# Substitutions in a nanobody designed against a DUF1905 protein

The target is the DUF1905 domain-containing protein from Paucilactobacillus nenjiangensis.

Target sequence: MESKHFTYDTKIQQSEIGKGGAFVIFPFNIKAMFDKGRVKVNAKFDGVSYSGSVVNMGLKDNDGNVCYILGITKAIRKEIQKEIGDNVNVEVDVIP

Starting nanobody, numbered sequentially along the chain: QVQLVESGGGLVQPGGSLRLSCAASGFTFSKYNMGWFRQDPGKEREFVAALIVYGDTKAYADSVKGRFTISRDNAKNTLYLQMNNPKPEDTAVYYCARGRRSLYIYSVAEIAYWGQGTQVTVSS

Predicted starting complex, target first:
Amino acid sequence: MESKHFTYDTKIQQSEIGKGGAFVIFPFNIKAMFDKGRVKVNAKFDGVSYSGSVVNMGLKDNDGNVCYILGITKAIRKEIQKEIGDNVNVEVDVIP
Amino acid sequence: QVQLVESGGGLVQPGGSLRLSCAASGFTFSKYNMGWFRQDPGKEREFVAALIVYGDTKAYADSVKGRFTISRDNAKNTLYLQMNNPKPEDTAVYYCARGRRSLYIYSVAEIAYWGQGTQVTVSS
Repeated sequence: MESKHFTYDTKIQQSEIGKGGAFVIFPFNIKAMFDKGRVKVNAKFDGVSYSGSVVNMGLKDNDGNVCYILGITKAIRKEIQKEIGDNVNVEVDVIP
Repeated sequence: QVQLVESGGGLVQPGGSLRLSCAASGFTFSKYNMGWFRQDPGKEREFVAALIVYGDTKAYADSVKGRFTISRDNAKNTLYLQMNNPKPEDTAVYYCARGRRSLYIYSVAEIAYWGQGTQVTVSS
């Protein structure tokens, strides 16, 4: 595995944990790749930069595997003119 | 019995377009992650594109990003790969793949079922 850079398109989903919060999935296994349960990242949402973390917040796939997430702030959603339910291009660079 | 049958391959000119189809049966199509891989003779199969159910997520190999589009029609149980602006290096046998139920469908090791393949040849 050579990649610390990831690019994908995914739907912005509503967070049930925070008020008005939103997230995208991170469809890569950071535990397998980095031996960590969370990683710091530099991300871009439709080209708009964001620094944050890919984290486990309890979401699971159909086999019970952790589905990691990355938050997408209200400020960023406003800048890219997208809402929960819209697709967004995500670029992620993992910070060691 | 899970079956994946590719079609739509053939000869295409650089800069043209071609759409591959994969007819699926034997499983609940909308519940599984699916993808396209390709293979040159004598080489390992390589990832091209994946469609992941969670978040309606579409991921692409860097070599095809911006040119190829993966999609599906759940009513027809069919997976598609739209190949725009193909290049000679895209010449390969293309395989439809169904992953296990896992989220992670980016390597051959994660693939449970394969189609028989369809040849795409991009003229030089």

All structures and binding outcomes here are computed predictions, not measurements.

## CDR2 and CDR3 across the target's strands and loops

The first mutant changes T to R at position 57 of the nanobody, in CDR2. The threonine rests against target Y8 and T10 and hydrogen-bonds to T10. This mutant comes out far behind in the prediction, so the parent sequence stays. No reliable pose emerges, but a long, charged arginine probably cannot reproduce the close fit of threonine against this strand.

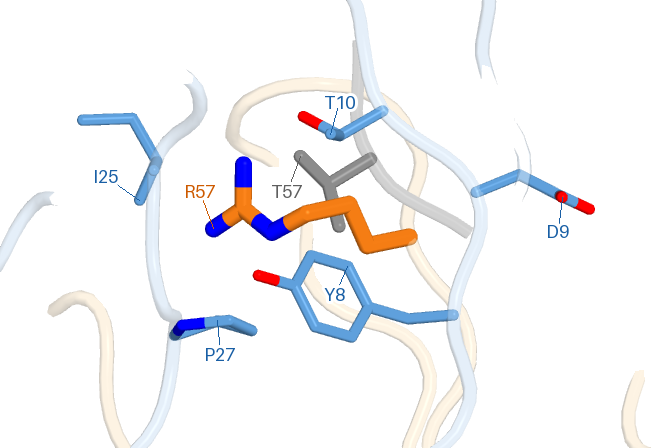
T to R at position 57 near target Y8 and T10, with the old side chain gray, the new one orange and target residues blue. The close-ups each come from a single predicted structure, whose polar contacts are dashed; the text counts only contacts that most of the models share.

The next mutant pairs G to A at position 55 with S to L at position 107. The G55 backbone hydrogen-bonds to target T10 and K11, while S107 has no stable contact. The pair comes out ahead in the prediction and becomes the parent sequence. A55 keeps only the K11 bond, and L107 meets target M33. That hydrophobic contact may help, although neither substitution is tested alone.

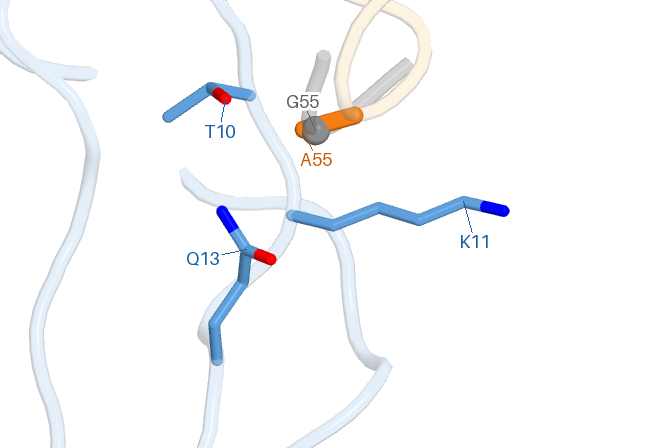
G to A at position 55, with target T10, K11 and Q13.

In CDR3, L to T at position 103 replaces a leucine that touches target D61 and C67 and bonds to D61 through its backbone. The prediction puts this mutant ahead, and it is carried forward. T103 retains only the C67 contact, but binder I105 gains a backbone bond to target P27 and packing against F28. A smaller, more polar residue may let the loop settle better.

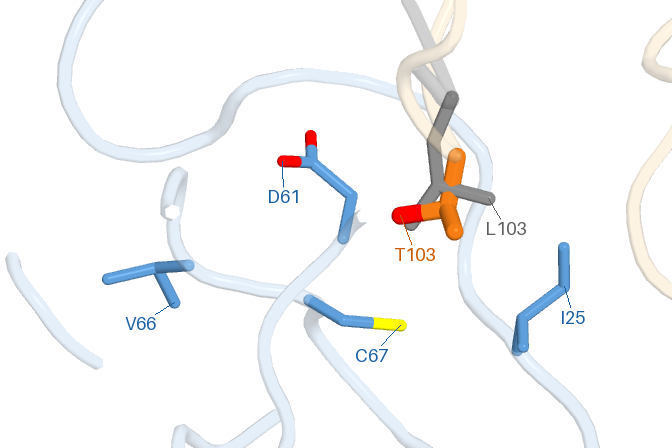
L to T at position 103, with target D61 and C67.

Y to D at position 104 comes together with Y to L at position 106. Y104 lies against target P27, F28, N29 and N65, whereas Y106 only grazes N65. The mutant falls far behind in the prediction and is dropped. L106 reaches target F28, but D104 holds no lasting contact. Trading a well-packed ring for a short, charged group is a plausible cause, though the two effects are not separated.

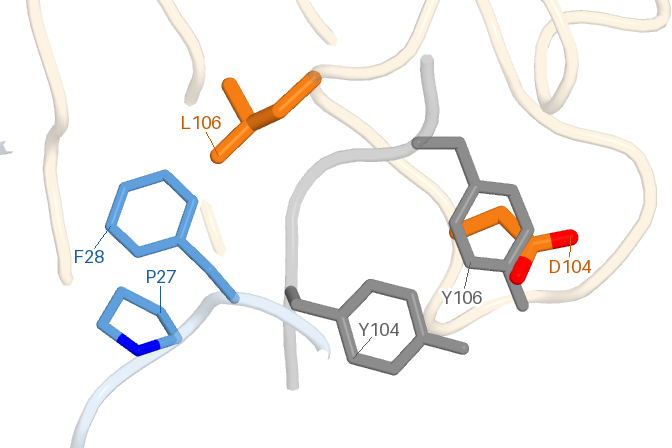
Y to D at position 104 and Y to L at position 106 near target P27 and F28, with the old binder overlaid on the new pose.

Another mutant combines A to G at position 55 with T to P at position 103. The A55 backbone bonds to target K11, and T103 touches target C67. Predicted binding is about level with the parent sequence, which is retained. G55 regains its bond to target T10 and P103 adds target N65, while binder framework residues Y60 and D62 lose target T7 and H5. These gains and losses may cancel.

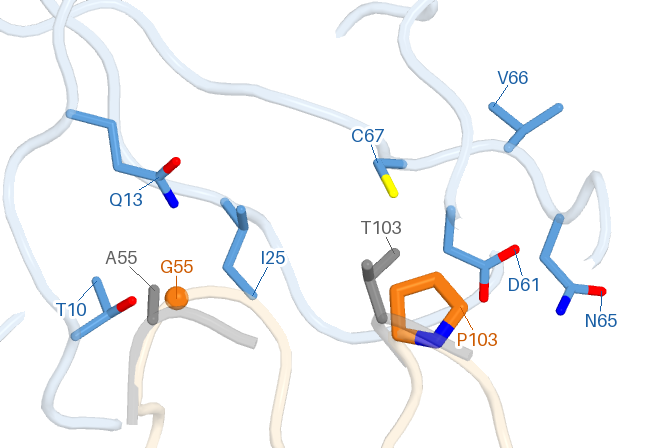
A to G at position 55 and T to P at position 103, with target T10, N65 and C67.

A to W at position 55 is next paired with R to Y at position 101. A55 has its backbone bond to target K11, and R101 brushes target D61, N62 and D63. In the prediction this mutant lands far behind and is set aside. W55 spreads over target Q13, F23, I25, L59 and C67 but loses the K11 bond, while Y101 skims target N65. The added packing brings no net benefit, and either bulky ring could be responsible.

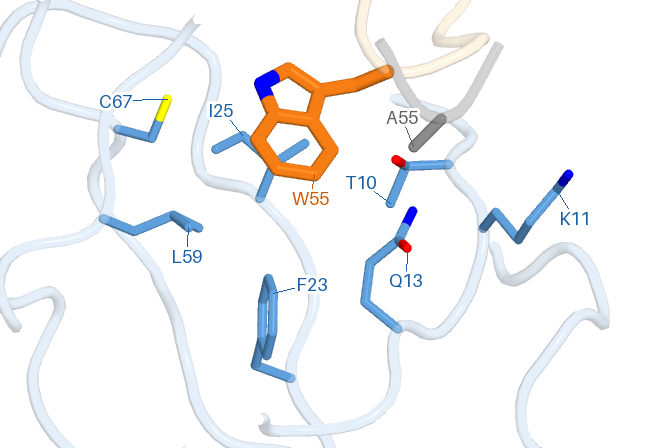
A to W at position 55, with target K11, Q13, F23, I25, L59 and C67.

## CDR3 and the target loops around D63 and P27

T to H at position 103 and Y to N at position 106 replace residues that touch target C67 and, faintly, N65, respectively. The prediction is roughly a tie, leaving the parent sequence in place. H103 keeps C67 and adds packing and a backbone bond to target D61, while N106 makes no stable contact. Histidine appears tolerated, and Y106 seems to contribute little at this stage.

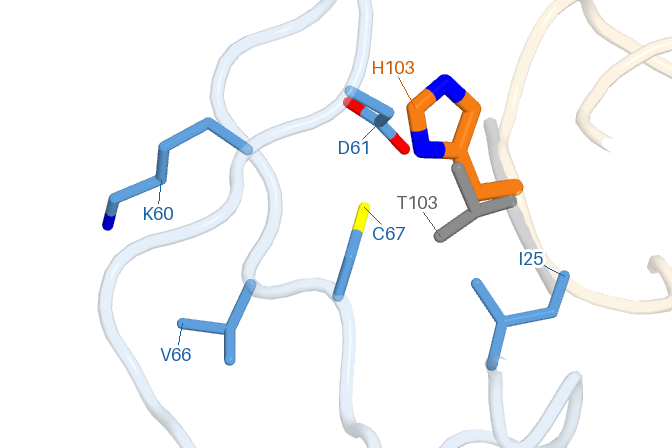
T to H at position 103, with target D61 and C67.

R to L at position 101 removes an arginine in marginal contact with target D61, N62 and D63. The mutant comes out about even in the prediction and is not adopted. L101 forms a backbone-to-backbone hydrogen bond with target D63. The positive charge thus seems dispensable despite the nearby aspartates.

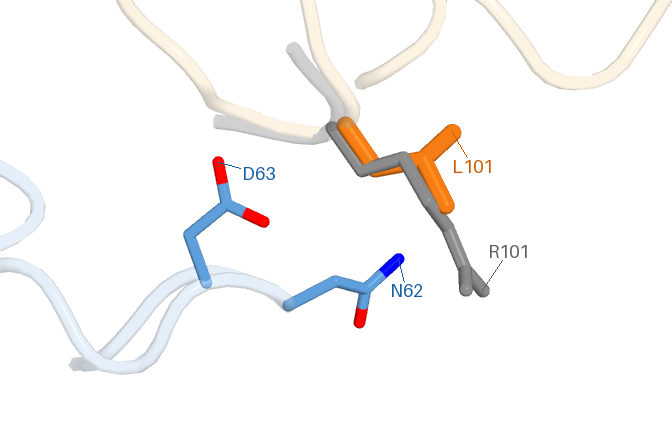
R to L at position 101, with target N62 and D63.

T to I at position 103 alters the threonine resting on target C67. This mutant comes out behind in the prediction, so threonine stays. I103 contacts target I25, D61 and C67, with a backbone bond to D61, but binder Y104 loses target P27 and the framework loses target H5 and T7. As with leucine, a large aliphatic side chain here may shift the binder at the expense of other contacts.

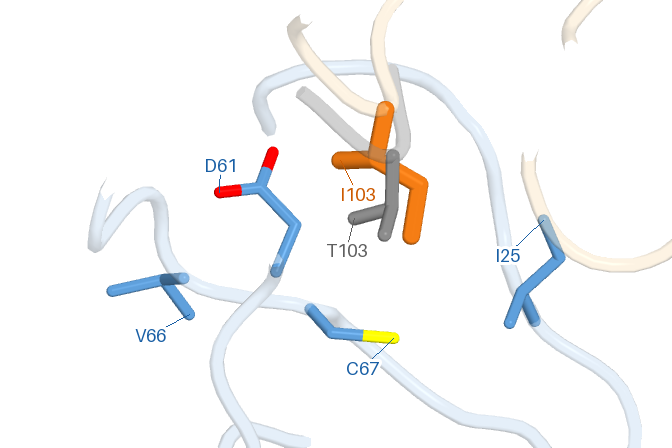
T to I at position 103, with target I25, D61 and C67.

A triple mutant carries A to V at position 55, Y to F at position 104 and I to V at position 105. A55 bonds to target K11, Y104 covers target P27, F28, N29 and N65, and I105 bonds to the P27 backbone and touches F28. The combination finishes far behind in the prediction and is discarded. It yields no dependable pose, so contacts cannot show which substitution is responsible.

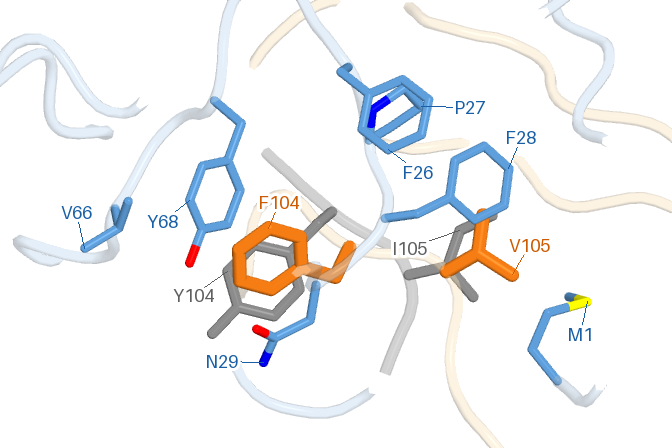
Y to F at position 104 and I to V at position 105, with target P27, F28 and N29.

R to S at position 101 shortens the side chain that sits loosely by target D61, N62 and D63. The mutant comes out far ahead in the prediction and becomes the parent sequence. S101 only grazes target D61, D63 and N65, but binder S102 gains a backbone bond to D63. Binder I52 and Y54 regain target P27 and L59, while I105 loses its contacts. Since leucine makes little difference here, serine's small size and polarity probably matter more than the loss of charge.

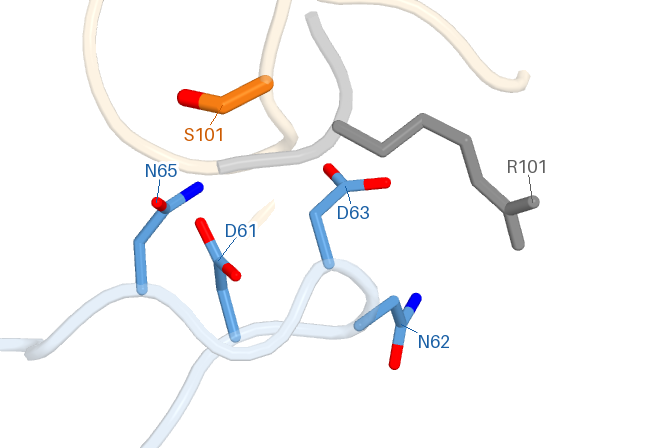
R to S at position 101, with target D61, N62, D63 and N65.

S to Q at position 101 lengthens the residue now skimming target D61, D63 and N65. The prediction places it behind, and serine is kept. Q101 bonds to target D63 through its backbone, but binder T103 loses a hydrogen bond to target D61, and binder I52 and Y54 release target P27 and L59. Polarity alone seems insufficient, and a short side chain may seat the loop better.

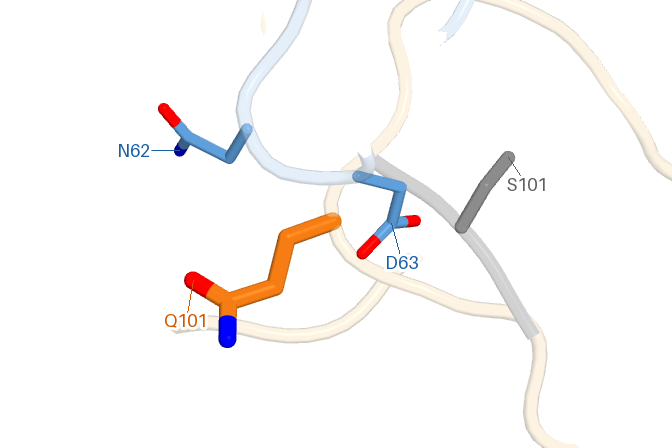
S to Q at position 101 near target N62 and D63, with the old binder overlaid on the new pose.

## The CDRs around target I25, F28 and T10

The next mutant combines N to S at position 33, Y to T at position 54 and I to V at position 111. Only Y54 has steady contacts, with target I25 and L59. This mutant moves ahead in the prediction, and all three substitutions enter the parent sequence. T54 keeps I25, which binder A55 now also touches, while S101 rests on target D63 and hydrogen-bonds to N65. S33 and V111 remain without stable contacts. Less bulk at position 54 may allow a closer fit, but its share is not isolated.

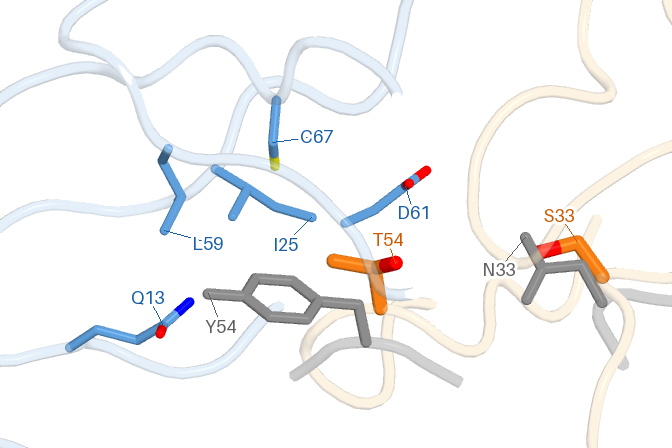
Y to T at position 54 and N to S at position 33, with target I25 and L59.

A to Y at position 59, T to S at position 103 and Y to N at position 104 follow together. A59 touches target F28, and T103 touches target P27 and hydrogen-bonds to D61. Y104 now lies among target P27, F28, N29, N65 and Y68 and bonds to the V66 backbone. The mutant ends far behind in the prediction and is not kept. Y59 adds target Y8, but S103 is nearly detached and N104 only bonds to the target P27 backbone. Lost CDR3 packing is a likely contributor.

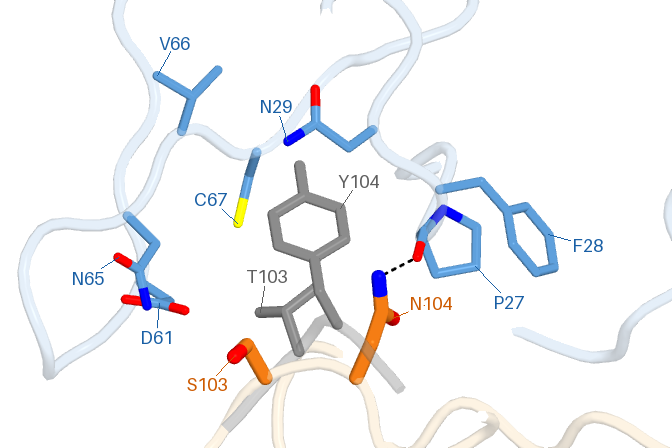
Y to N at position 104 and T to S at position 103, with target P27, F28, N29 and D61.

Y to N at position 104 is then paired with Y to W at position 106. Y104 has the same contacts, and Y106 now rests on target F6, F28 and M33. The prediction leaves this mutant far behind, and the parent sequence stands. W106 keeps F28 and M33, whereas N104 scarcely reaches the target. Loss of the tyrosine at 104 is again the suspected cause, though it is never changed alone.

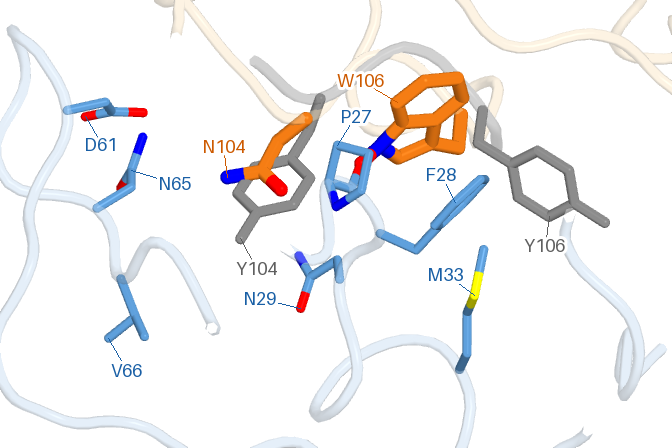
Y to N at position 104 and Y to W at position 106, with target P27, F28, N29 and M33.

T to Y at position 57 replaces the threonine that still touches target Y8 and hydrogen-bonds to T10. The mutant comes out far behind in the prediction and is dropped. As with arginine, no reliable pose results, which suggests that this site has little room for a large side chain.

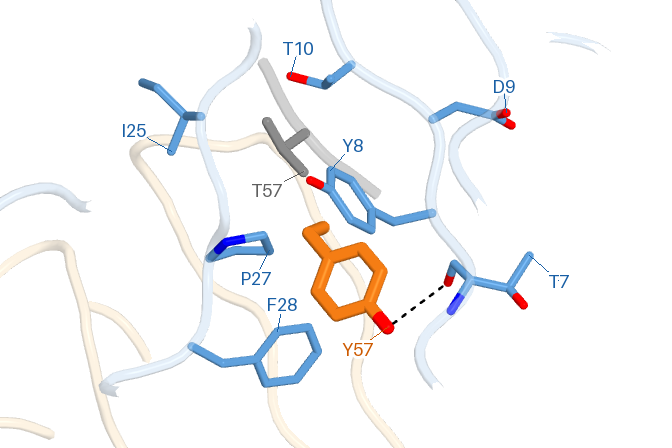
T to Y at position 57, with target Y8, D9 and T10.

## The whole interface

The best design carries S33, T54, A55, S101, T103, L107 and V111. It comes out far ahead of the starting nanobody in the prediction, with a confidently modelled interface.

Final sequence: QVQLVESGGGLVQPGGSLRLSCAASGFTFSKYSMGWFRQDPGKEREFVAALIVTADTKAYADSVKGRFTISRDNAKNTLYLQMNNPKPEDTAVYYCARGRSSTYIYLVAEVAYWGQGTQVTVSS

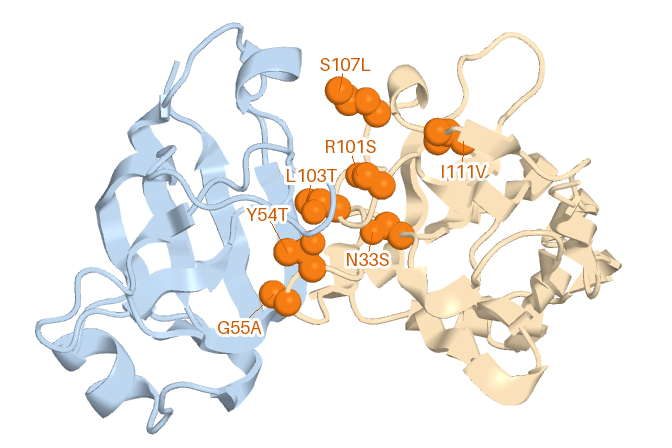
The final complex, with the target pale blue, the binder pale orange and side chains that differ from the start as orange spheres.

Along the target strand from H5 to T10, the predictions favor a compact, hydrogen-bonding threonine at binder position 57. Binder K58 and Y60 support it by backbone pairing with target D9 and T7, and binder D62 bonds to target H5. Small residues at binder positions 54 and 55 suffice to cover target I25.

In CDR3, the predictions favor serine at 101 and a modest residue such as threonine at 103, which join S102 in hydrogen-bonding to the target loop from D61 to N65. They also favor keeping tyrosine at 104, with its ring against target P27, F28 and N29, while binder Y106 and L107 cover the hydrophobic patch around target M33. The changes to avoid are large residues at 57, long side chains at 101, leucine or isoleucine at 103 and, on the evidence of combined substitutions only, bulk at 55 or replacement of Y104.